The target is a toxin from Pasteurellaceae, possibly a single domain of it.

Target sequence: MYKLSALAHRDFLNILDYTENHFGAAQADSYAASLENTLNTLADSPLIGKKYTDLMGNPIMRFPHQQHMIFYRVRQNDIFVVRILHQQMETKLHITYN

Starting antibody Fv, numbered sequentially along each chain: VH: QVQLQESGPGLVKPSETLSLTCTVSGFSLNSFNIHWVRQAPGKGLEWLGVIVLGGYANYNTPFTSRLTISVDTSKNQFSLKLSSVTAADTAVYYCARMRSHAFAHWGQGTLVTVSS VL: EIVLTQSPDFQSVTPKEKVTITCRASQSIGKALHWYQQKPDQSPKLLIKHASTLHSGIPSRFSGSGSGTDFTLTINSLEAEDAATYYCQQYKELPLTFGQGTKLEIK

Structure prediction before any mutation:
Amino acid sequence: MYKLSALAHRDFLNILDYTENHFGAAQADSYAASLENTLNTLADSPLIGKKYTDLMGNPIMRFPHQQHMIFYRVRQNDIFVVRILHQQMETKLHITYN
Amino acid sequence: QVQLQESGPGLVKPSETLSLTCTVSGFSLNSFNIHWVRQAPGKGLEWLGVIVLGGYANYNTPFTSRLTISVDTSKNQFSLKLSSVTAADTAVYYCARMRSHAFAHWGQGTLVTVSS
Amino acid sequence: EIVLTQSPDFQSVTPKEKVTITCRASQSIGKALHWYQQKPDQSPKLLIKHASTLHSGIPSRFSGSGSGTDFTLTINSLEAEDAATYYCQQYKELPLTFGQGTKLEIK
């Protein structure tokens, strides 16, 4: 349904580690579940994101989830998640993907 | 078995607000994407908008000032409100669930007639 | 917004014949196109996804082809139950748009 880039996978794990360290394991589990539900929603209706342009000039989409921004590409059978960045850190200089 | 069913008043006076409900079952509301599509009598299909988890909605451009799509997950209900209606808003209104870009599940539709 | 223009608007057809319906997009949409069937007083029914992928439960007499701007729905041996209106729909970008429809009637 959705696929994570190597960097997005690291982003996801870092978000969970941060949440667990500051708010506890229950909160981390809750945030992980809600983030995954958002990713599944985007895989089914991927055009709901806002259009954006990466550093290579390729079109990508962005969609907010709580304090983070999900950056992804639309593909025929899935979405490819490029990054998951804190909303204050969503600038173009952070967008790279494999 | 995914089911969607539209309901509403059938007749609405010009300048008033059209209000519709889509009641759903057969899928988890932990993740959802409900679209509204309408079809004027004898005409084609027109996409109105979508609502997804978190209450995020996108509307077709001509409707951005008049259309509200909302959800009450406790009731398995999605709502459409279209304000300031005219005869041009007479149509069968559908709710539909999108899976992988495609509308695989549709309600039966409900006709709304705008007439004085 | 991407405009989809179908041809023909209407076609009277004989059972067992091959029927071809076309859909032309106002700009390239790759394969981001679906086909739906709608019978009178019914909601649309998904037939073909991604220009050419047959939806589950749809008879194999239906097929789709094309990419870019030109797309075709083919019914290889028409049956009486295929009398309906057919719509193409693009999903390249919002707003989602449909063709104006092609109505098939049985002679």
């Amino acid at each position: 349904m959705y696929k994570l880039s190597a960097l997005a996978h690291r982003d996801f794990l870092n978000i969970l580690d941060y949440t667990e360290n500051h708010f506890g394991a229950a909160q981390a589990d809750s945030y992980a579940a809600s983030l995954e539900n958002t990713l599944n929603t985007l895989a089914d209706s991927p055009l709901i994101g806002k259009k954006y342009t990466d550093l290579m000039g390729n079109p990508i989409m962005r969609f907010p989830h709580q304090q983070h921004m999900i950056f992804y590409r639309v593909r025929q059978n899935d979405i490819f998640v490029v990054r998951i960045l804190h909303q204050q850190m969503e600038t173009k200089l952070h967008i790279t993907y494999n | 078995q995914v089911q969607l069913q539209e309901s509403g008043p059938g007749l609405v006076k010009p300048s008033e607000t059209l209000s519709l409900t889509c009641t759903v079952s057969g899928f988890s509301l932990n993740s959802f994407n409900i679209h509204w599509v309408r079809q004027a009598p004898g005409k084609g299909l027109e996409w109105l908008g979508v609502i997804v988890l978190g209450g995020y909605a996108n509307y077709n451009t001509p409707f951005t000032s008049r259309l509200t799509i909302s959800v009450d997950t406790s009731k398995n209900q999605f709502s459409l409100k279209l304000s300031s209606v005219t005869a041009a808003d007479t149509a069968v209104y559908y709710c539909a669930r999108m899976r992988s870009h495609a509308f695989a599940h549709w309600g039966q539709g409900t006709l709304v007639t705008v007439s004085s | 917004e991407i405009v989809l223009t179908q041809s023909p608007d209407f076609q009277s057809v004989t059972p067992k014949e091959k029927v071809t319906i076309t859909c032309r997009a106002s700009q390239s949409i790759g394969k981001a196109l679906h086909w739906y069937q709608q019978k009178p007083d019914q909601s649309p029914k998904l037939l073909i996804k991604h220009a050419s992928t047959l939806h589950s439960g749809i008879p194999s007499r239906f097929s789709g082809s094309g990419s870019g701007t030109d797309f075709t729905l083919t019914i290889n041996s028409l049956e009486a139950e295929d009398a309906a209106t057919y719509y193409c729909q693009q999903y390249k970008e919002l707003p989602l748009t449909f063709g104006q429809g092609t109505k098939l009637e049985i002679k």

All structures and binding outcomes described here are computed predictions, not measurements.

The first variant changes V to L at position 52 of the heavy chain, in CDR-H2. It is predicted to destabilize the complex greatly relative to the starting design, which remains the reference, meaning the best design so far. Heavy V52 rests against T41 and I48 in a helical part of the target. With L there, the binder cannot be placed reliably, so no new contacts can be read. L is just as nonpolar but is longer and branches farther from the backbone, which suggests a site with little spare room.

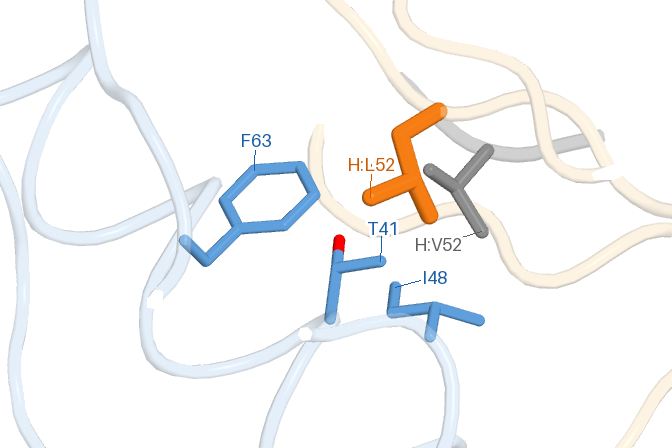
V to L at heavy position 52 beside target T41, I48 and F63, with the old side chain in gray, the new one in orange and target residues in blue. In every panel, a dashed line is a polar contact in that particular model; some don't hold up in repeat predictions, and the text doesn't count them.

The next variant combines L to I at heavy position 53, R to W at heavy position 99 and E to L at light position 93. Together they are predicted to destabilize the complex severely, and none is kept. In the reference, heavy L53 in CDR-H2 lies against target N37, heavy R99 in CDR-H3 forms a salt bridge with target D44, and light E93 in CDR-L3 forms one with target K51. The variant has no dependable binding geometry. Uncharged side chains cannot keep those salt bridges, a plausible cause, though the three mutations are not separated here.

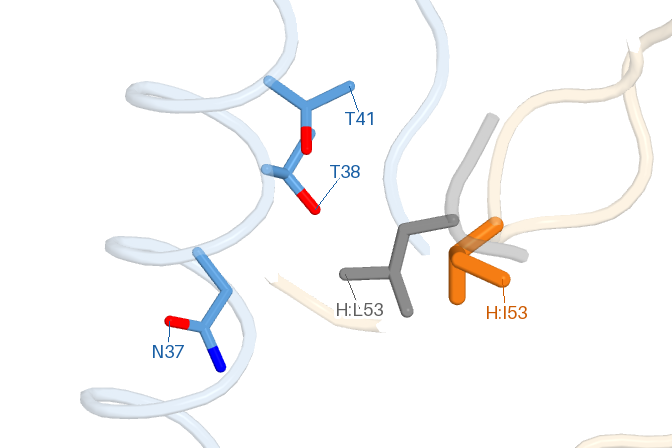
L to I at heavy position 53, with target N37, T38 and T41.

R to N at heavy position 99 is paired with E to F at light position 93. This variant is also predicted to destabilize the complex greatly, and the reference stands. Its position on the target is too uncertain to assign contacts. N is polar but lacks the reach and positive charge that R offers target D44, and F has no charge to offer target K51. Both variants that remove these charges fare badly, which suggests that at least one of the salt bridges matters.

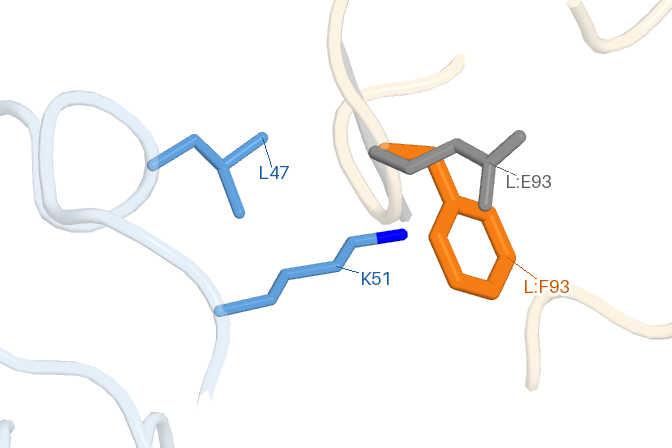
E to F at light position 93, with the variant laid onto the reference pose near target L47 and K51.

Changing Y to H at heavy position 56, in CDR-H2, leaves the predicted stability about the same, so the reference keeps Y. Either ring lies against F63 on a target strand, and elsewhere light H50 gains a hydrogen bond to target N77. A smaller, more polar aromatic side chain appears sufficient for the contact with target F63.

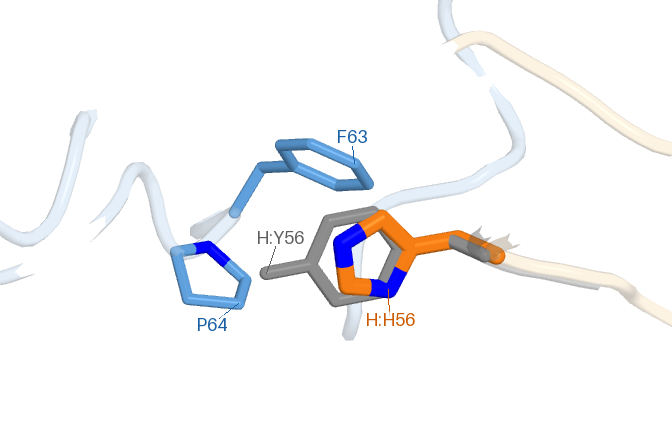
Y to H at heavy position 56, with target F63 and P64.

V to T at heavy position 52 is predicted neither to stabilize nor to destabilize the complex appreciably, and is not carried forward. Heavy T52 still meets target T41 but no longer target I48. Heavy S31 also loses its hydrogen bond to target T41, and heavy L53 its contact with target N37. T has nearly the size and branching of V, so its tolerance, set against the result for L, suggests that shape matters more here than a fully nonpolar surface.

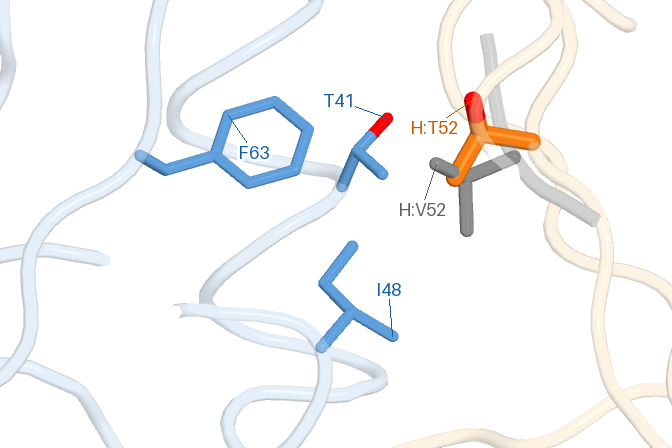
V to T at heavy position 52, with target T41, I48 and F63.

With Y to F at heavy position 56, the predicted stability is essentially unchanged, and the reference stays. Heavy F56 keeps the contact with target F63 and also reaches target P64. Y, H and F perform alike in this background, which implies that the hydroxyl is dispensable and that any of these rings can cover the nonpolar patch.

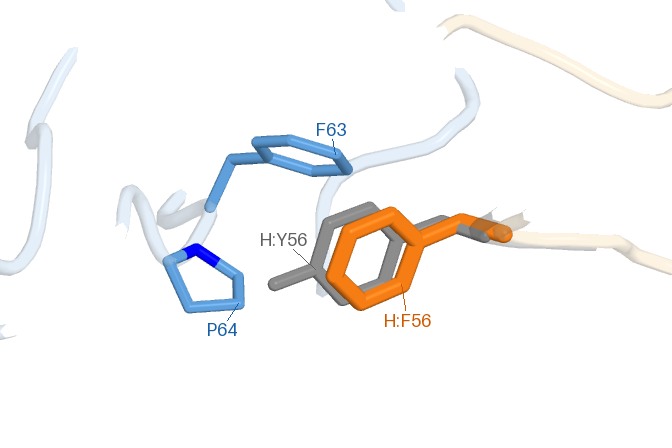
Y to F at heavy position 56, with target F63 and P64.

Another variant joins S to A at heavy position 31, in CDR-H1, with S to E at heavy position 100, in CDR-H3. The pair is predicted to be neutral and is not kept. Heavy S31 hydrogen bonds to target T41 and to the backbone of target N37, whereas A, lacking a hydroxyl, simply sits against target N37. Heavy E100 preserves the hydrogen bond to target D44, as might be expected of a bond made through the binder's backbone. The bonds from heavy S31 seem expendable, unless the two mutations offset each other.

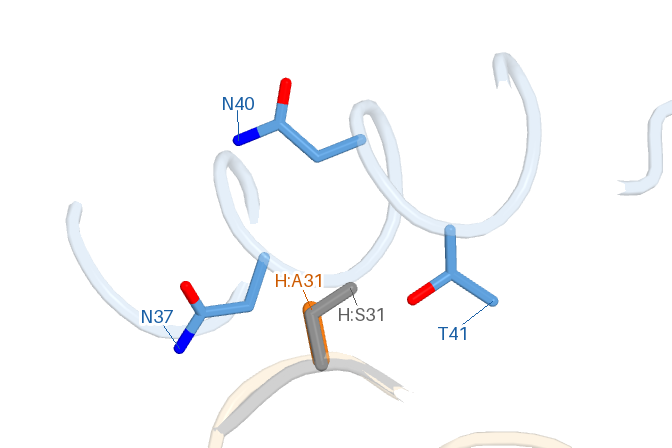
S to A at heavy position 31, with target N37, N40 and T41.

F to L at heavy position 32 and M to N at heavy position 98 are together predicted to destabilize the complex, so both are dropped. In the reference, heavy F32 in CDR-H1 only grazes target T41, while heavy M98 in CDR-H3 lies across target D44 and S45. No reliable arrangement emerges for the variant. The shorter, polar N may fail to fill the space that M occupies, or the ring of F may support the binder's own loops. Either mutation could be responsible.

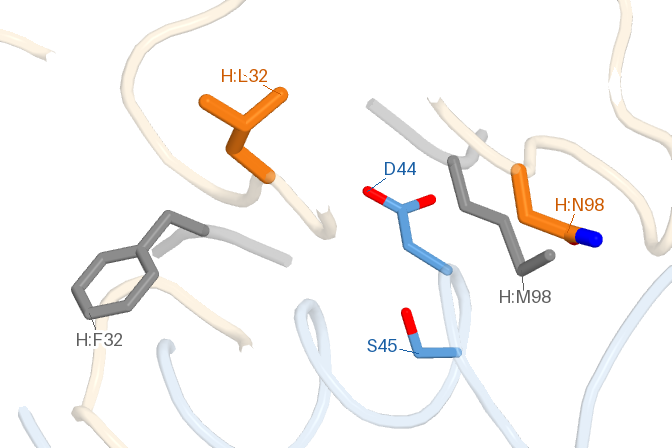
M to N at heavy position 98 and F to L at heavy position 32, with target D44 and S45.

N to S at heavy position 58, in CDR-H2, makes little difference to the predicted stability, and the reference is retained. Heavy N58 is at the edge of contact with target I48, and the shorter S has no consistent partner. The backbone hydrogen bond from heavy N30 to target N37 also disappears. Neither interaction seems to contribute much.

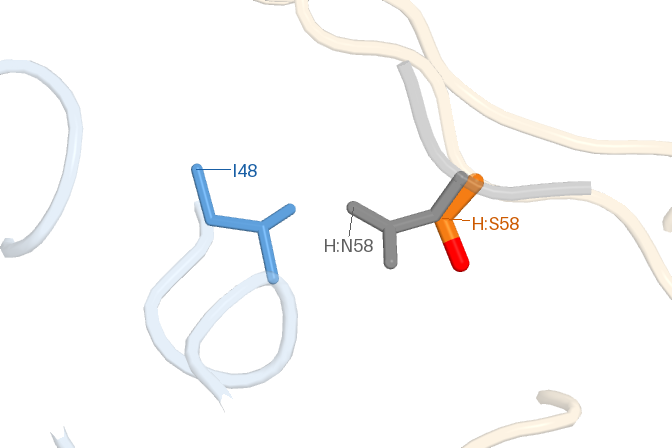
N to S at heavy position 58, with target I48.

On its own, L to I at heavy position 53 is predicted to leave the complex about as stable as the reference, and is not adopted. The contact moves from target N37 to target T41, about one helical turn along. Since this mutation is tolerated alone, the large loss in the earlier triple variant more likely involves heavy position 99, light position 93 or both.

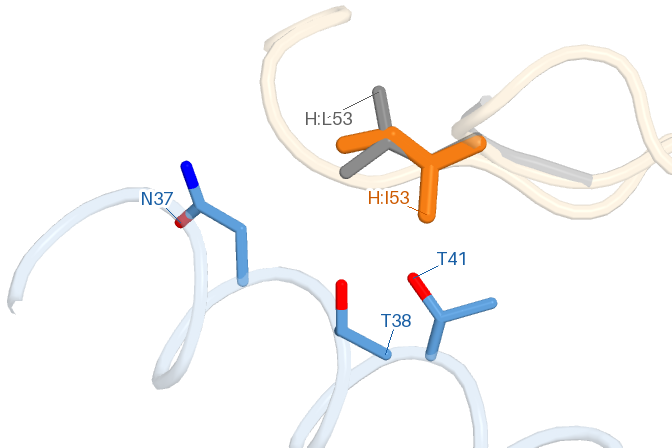
L to I at heavy position 53, with target N37, T38 and T41.

L to E at heavy position 53 is predicted to stabilize the complex, and this variant becomes the reference. Where L leans on target N37, E lies against target T41 and hydrogen bonds to it. Heavy S31 now packs against target N37, while heavy N30 loses its backbone hydrogen bond to that residue. This face of the helix is polar, and a carboxylate can accept a hydrogen bond that the side chains of L and I cannot, which probably accounts for the gain.

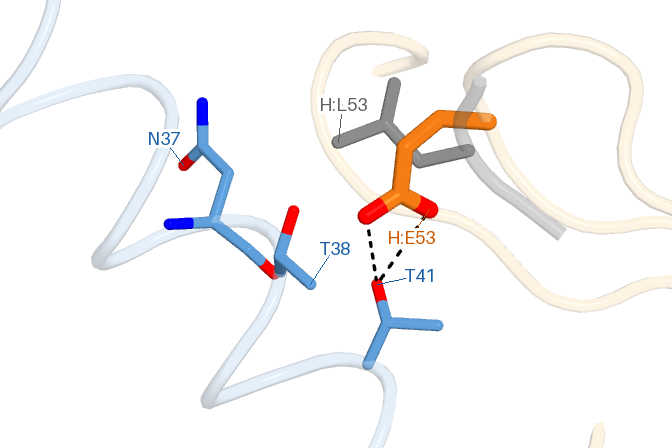
L to E at heavy position 53, with target N37, T38 and T41.

On this new reference, L to D at heavy position 29, in CDR-H1, is predicted to destabilize the complex and is set aside. Neither side chain makes a lasting contact with the target. The visible change is in another loop: heavy Y56, which in the current reference touches target I48 and hydrogen bonds to its backbone, loses both interactions. An indirect shift in the loops is possible, but the contacts do not show how it would arise.

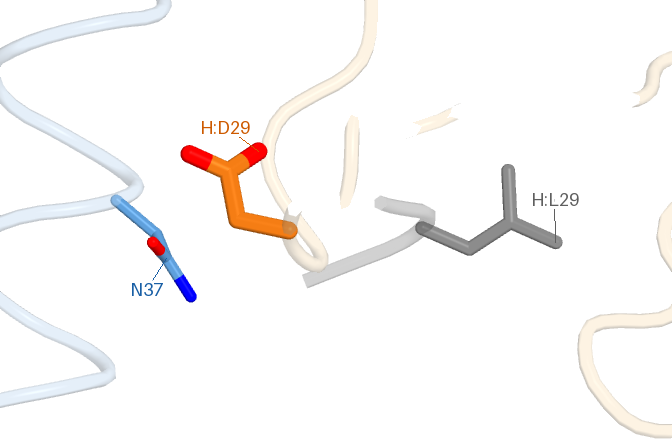
L to D at heavy position 29, with the old binder laid onto the new pose near target N37.

The next variant carries F to L at heavy position 32 and E to T at heavy position 53. It is predicted to destabilize the complex, so the reference holds. Heavy L32 skims target T41 much as F does, but heavy T53 loses the hydrogen bond and packing that E provides. Heavy S31 loses its hydrogen bonds to target N37 and T41, and heavy R99 its salt bridge to target D44. Heavy R97 pairs with target D44 instead, and heavy V50 meets target I48, apparently without making up the difference. T may be too short to replace E, although the mutation at heavy position 32 is common to two unfavorable variants and may contribute.

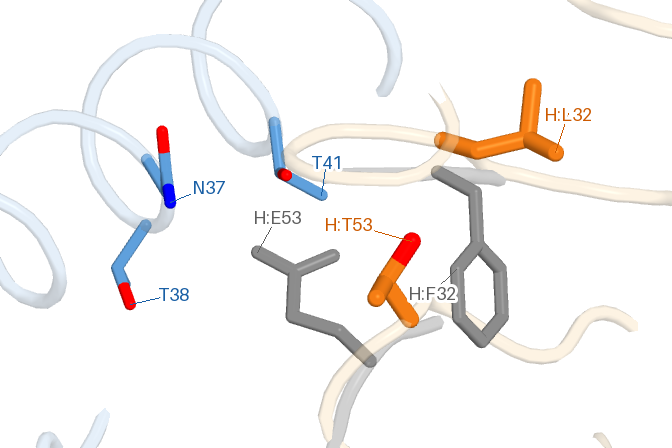
E to T at heavy position 53 and F to L at heavy position 32, with target N37, T38 and T41.

Y to H at heavy position 56 is now combined with Y to S at light position 91, in CDR-L3. The pair is predicted to stabilize the complex, and both mutations join heavy E53 in the reference. Heavy H56 keeps the contact with target F63 but gives up the packing and hydrogen bond that Y makes with target I48. Light Y91 brushes target L47 and Q76, while S brushes only L47. The new contacts come from heavy H101 in CDR-H3, which hydrogen bonds to the backbones of target A43 and Q76 and settles against target N77. A smaller residue at light position 91 may give CDR-H3 room to move. Heavy H56 alone is neutral in the starting design, but the background now differs, so neither mutation can take sole credit.

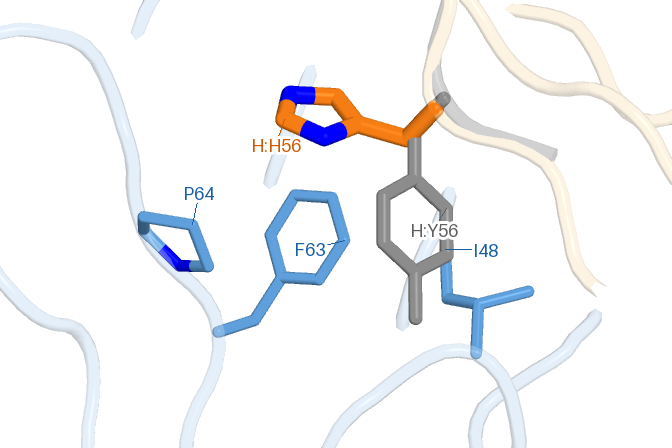
Y to H at heavy position 56, with target I48, F63 and P64.

L to D at heavy position 29, G to S at heavy position 54 and E to D at light position 93 come in one variant. It is predicted to stabilize the complex, and all three are carried forward. Heavy D29, like L, has no regular target contact. Heavy S54 in CDR-H2 just reaches target F63, which G does not, and light D93 keeps the salt bridge to target K51 with a shorter side chain. Elsewhere, heavy S31 gains a hydrogen bond to the backbone of target T41, and heavy H56 adds packing against target I48 and P64. This suggests a closer seating of CDR-H1 and CDR-H2, though no single mutation can be credited. Heavy D29 is unfavorable alone in an earlier reference, and the contacts do not reveal whether it helps here or is merely outweighed.

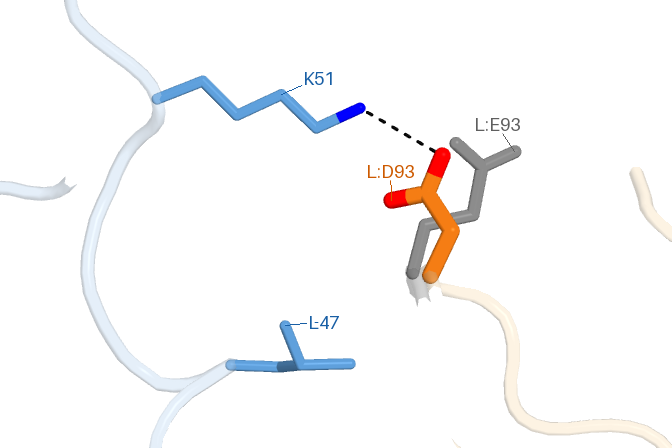
E to D at light position 93, with target L47 and K51.

This variant is the best of the series. It differs from the start by heavy D29, E53, S54 and H56 and light S91 and D93. Together these are predicted to stabilize the complex greatly, and the interface is modelled with confidence.

Final design: VH: QVQLQESGPGLVKPSETLSLTCTVSGFSDNSFNIHWVRQAPGKGLEWLGVIVESGHANYNTPFTSRLTISVDTSKNQFSLKLSSVTAADTAVYYCARMRSHAFAHWGQGTLVTVSS VL: EIVLTQSPDFQSVTPKEKVTITCRASQSIGKALHWYQQKPDQSPKLLIKHASTLHSGIPSRFSGSGSGTDFTLTINSLEAEDAATYYCQQSKDLPLTFGQGTKLEIK

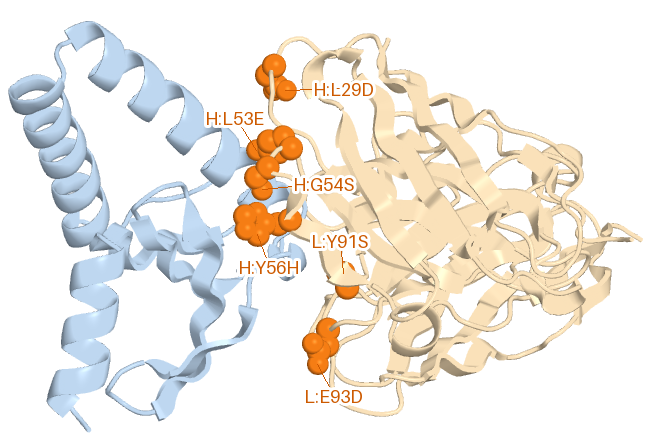
The whole final complex, with the target in pale blue, the binder in pale orange and the side chains that differ from the start as orange spheres.

The predictions favor a binder that covers target N37 to I48 with its heavy chain loops. Against target T41, they prefer the hydrogen bond acceptor E at heavy position 53, the only mutation predicted to help alone, beside a compact, branched V or T at heavy position 52. Heavy S31 adds hydrogen bonds but appears replaceable. A ring at heavy position 56 suits target F63 and P64. Around target D44 and S45, the best design keeps heavy N33, H35 and M98, the positive charge of heavy R99, and backbone hydrogen bonds from heavy S100 and H101. Heavy H101 and light K31 and H50 engage the target loop from Q76 to D78, possibly helped by a small residue at light position 91. An acidic side chain at light position 93 pairs with target K51, and nonpolar light L94 covers target L47.

The predictions weigh most heavily against the longer L at heavy position 52 and against removing the charges at heavy position 99 and light position 93 together. They also disfavor heavy L32 combined with either heavy N98 or heavy T53, and they support heavy D29 only in the company of the other final mutations.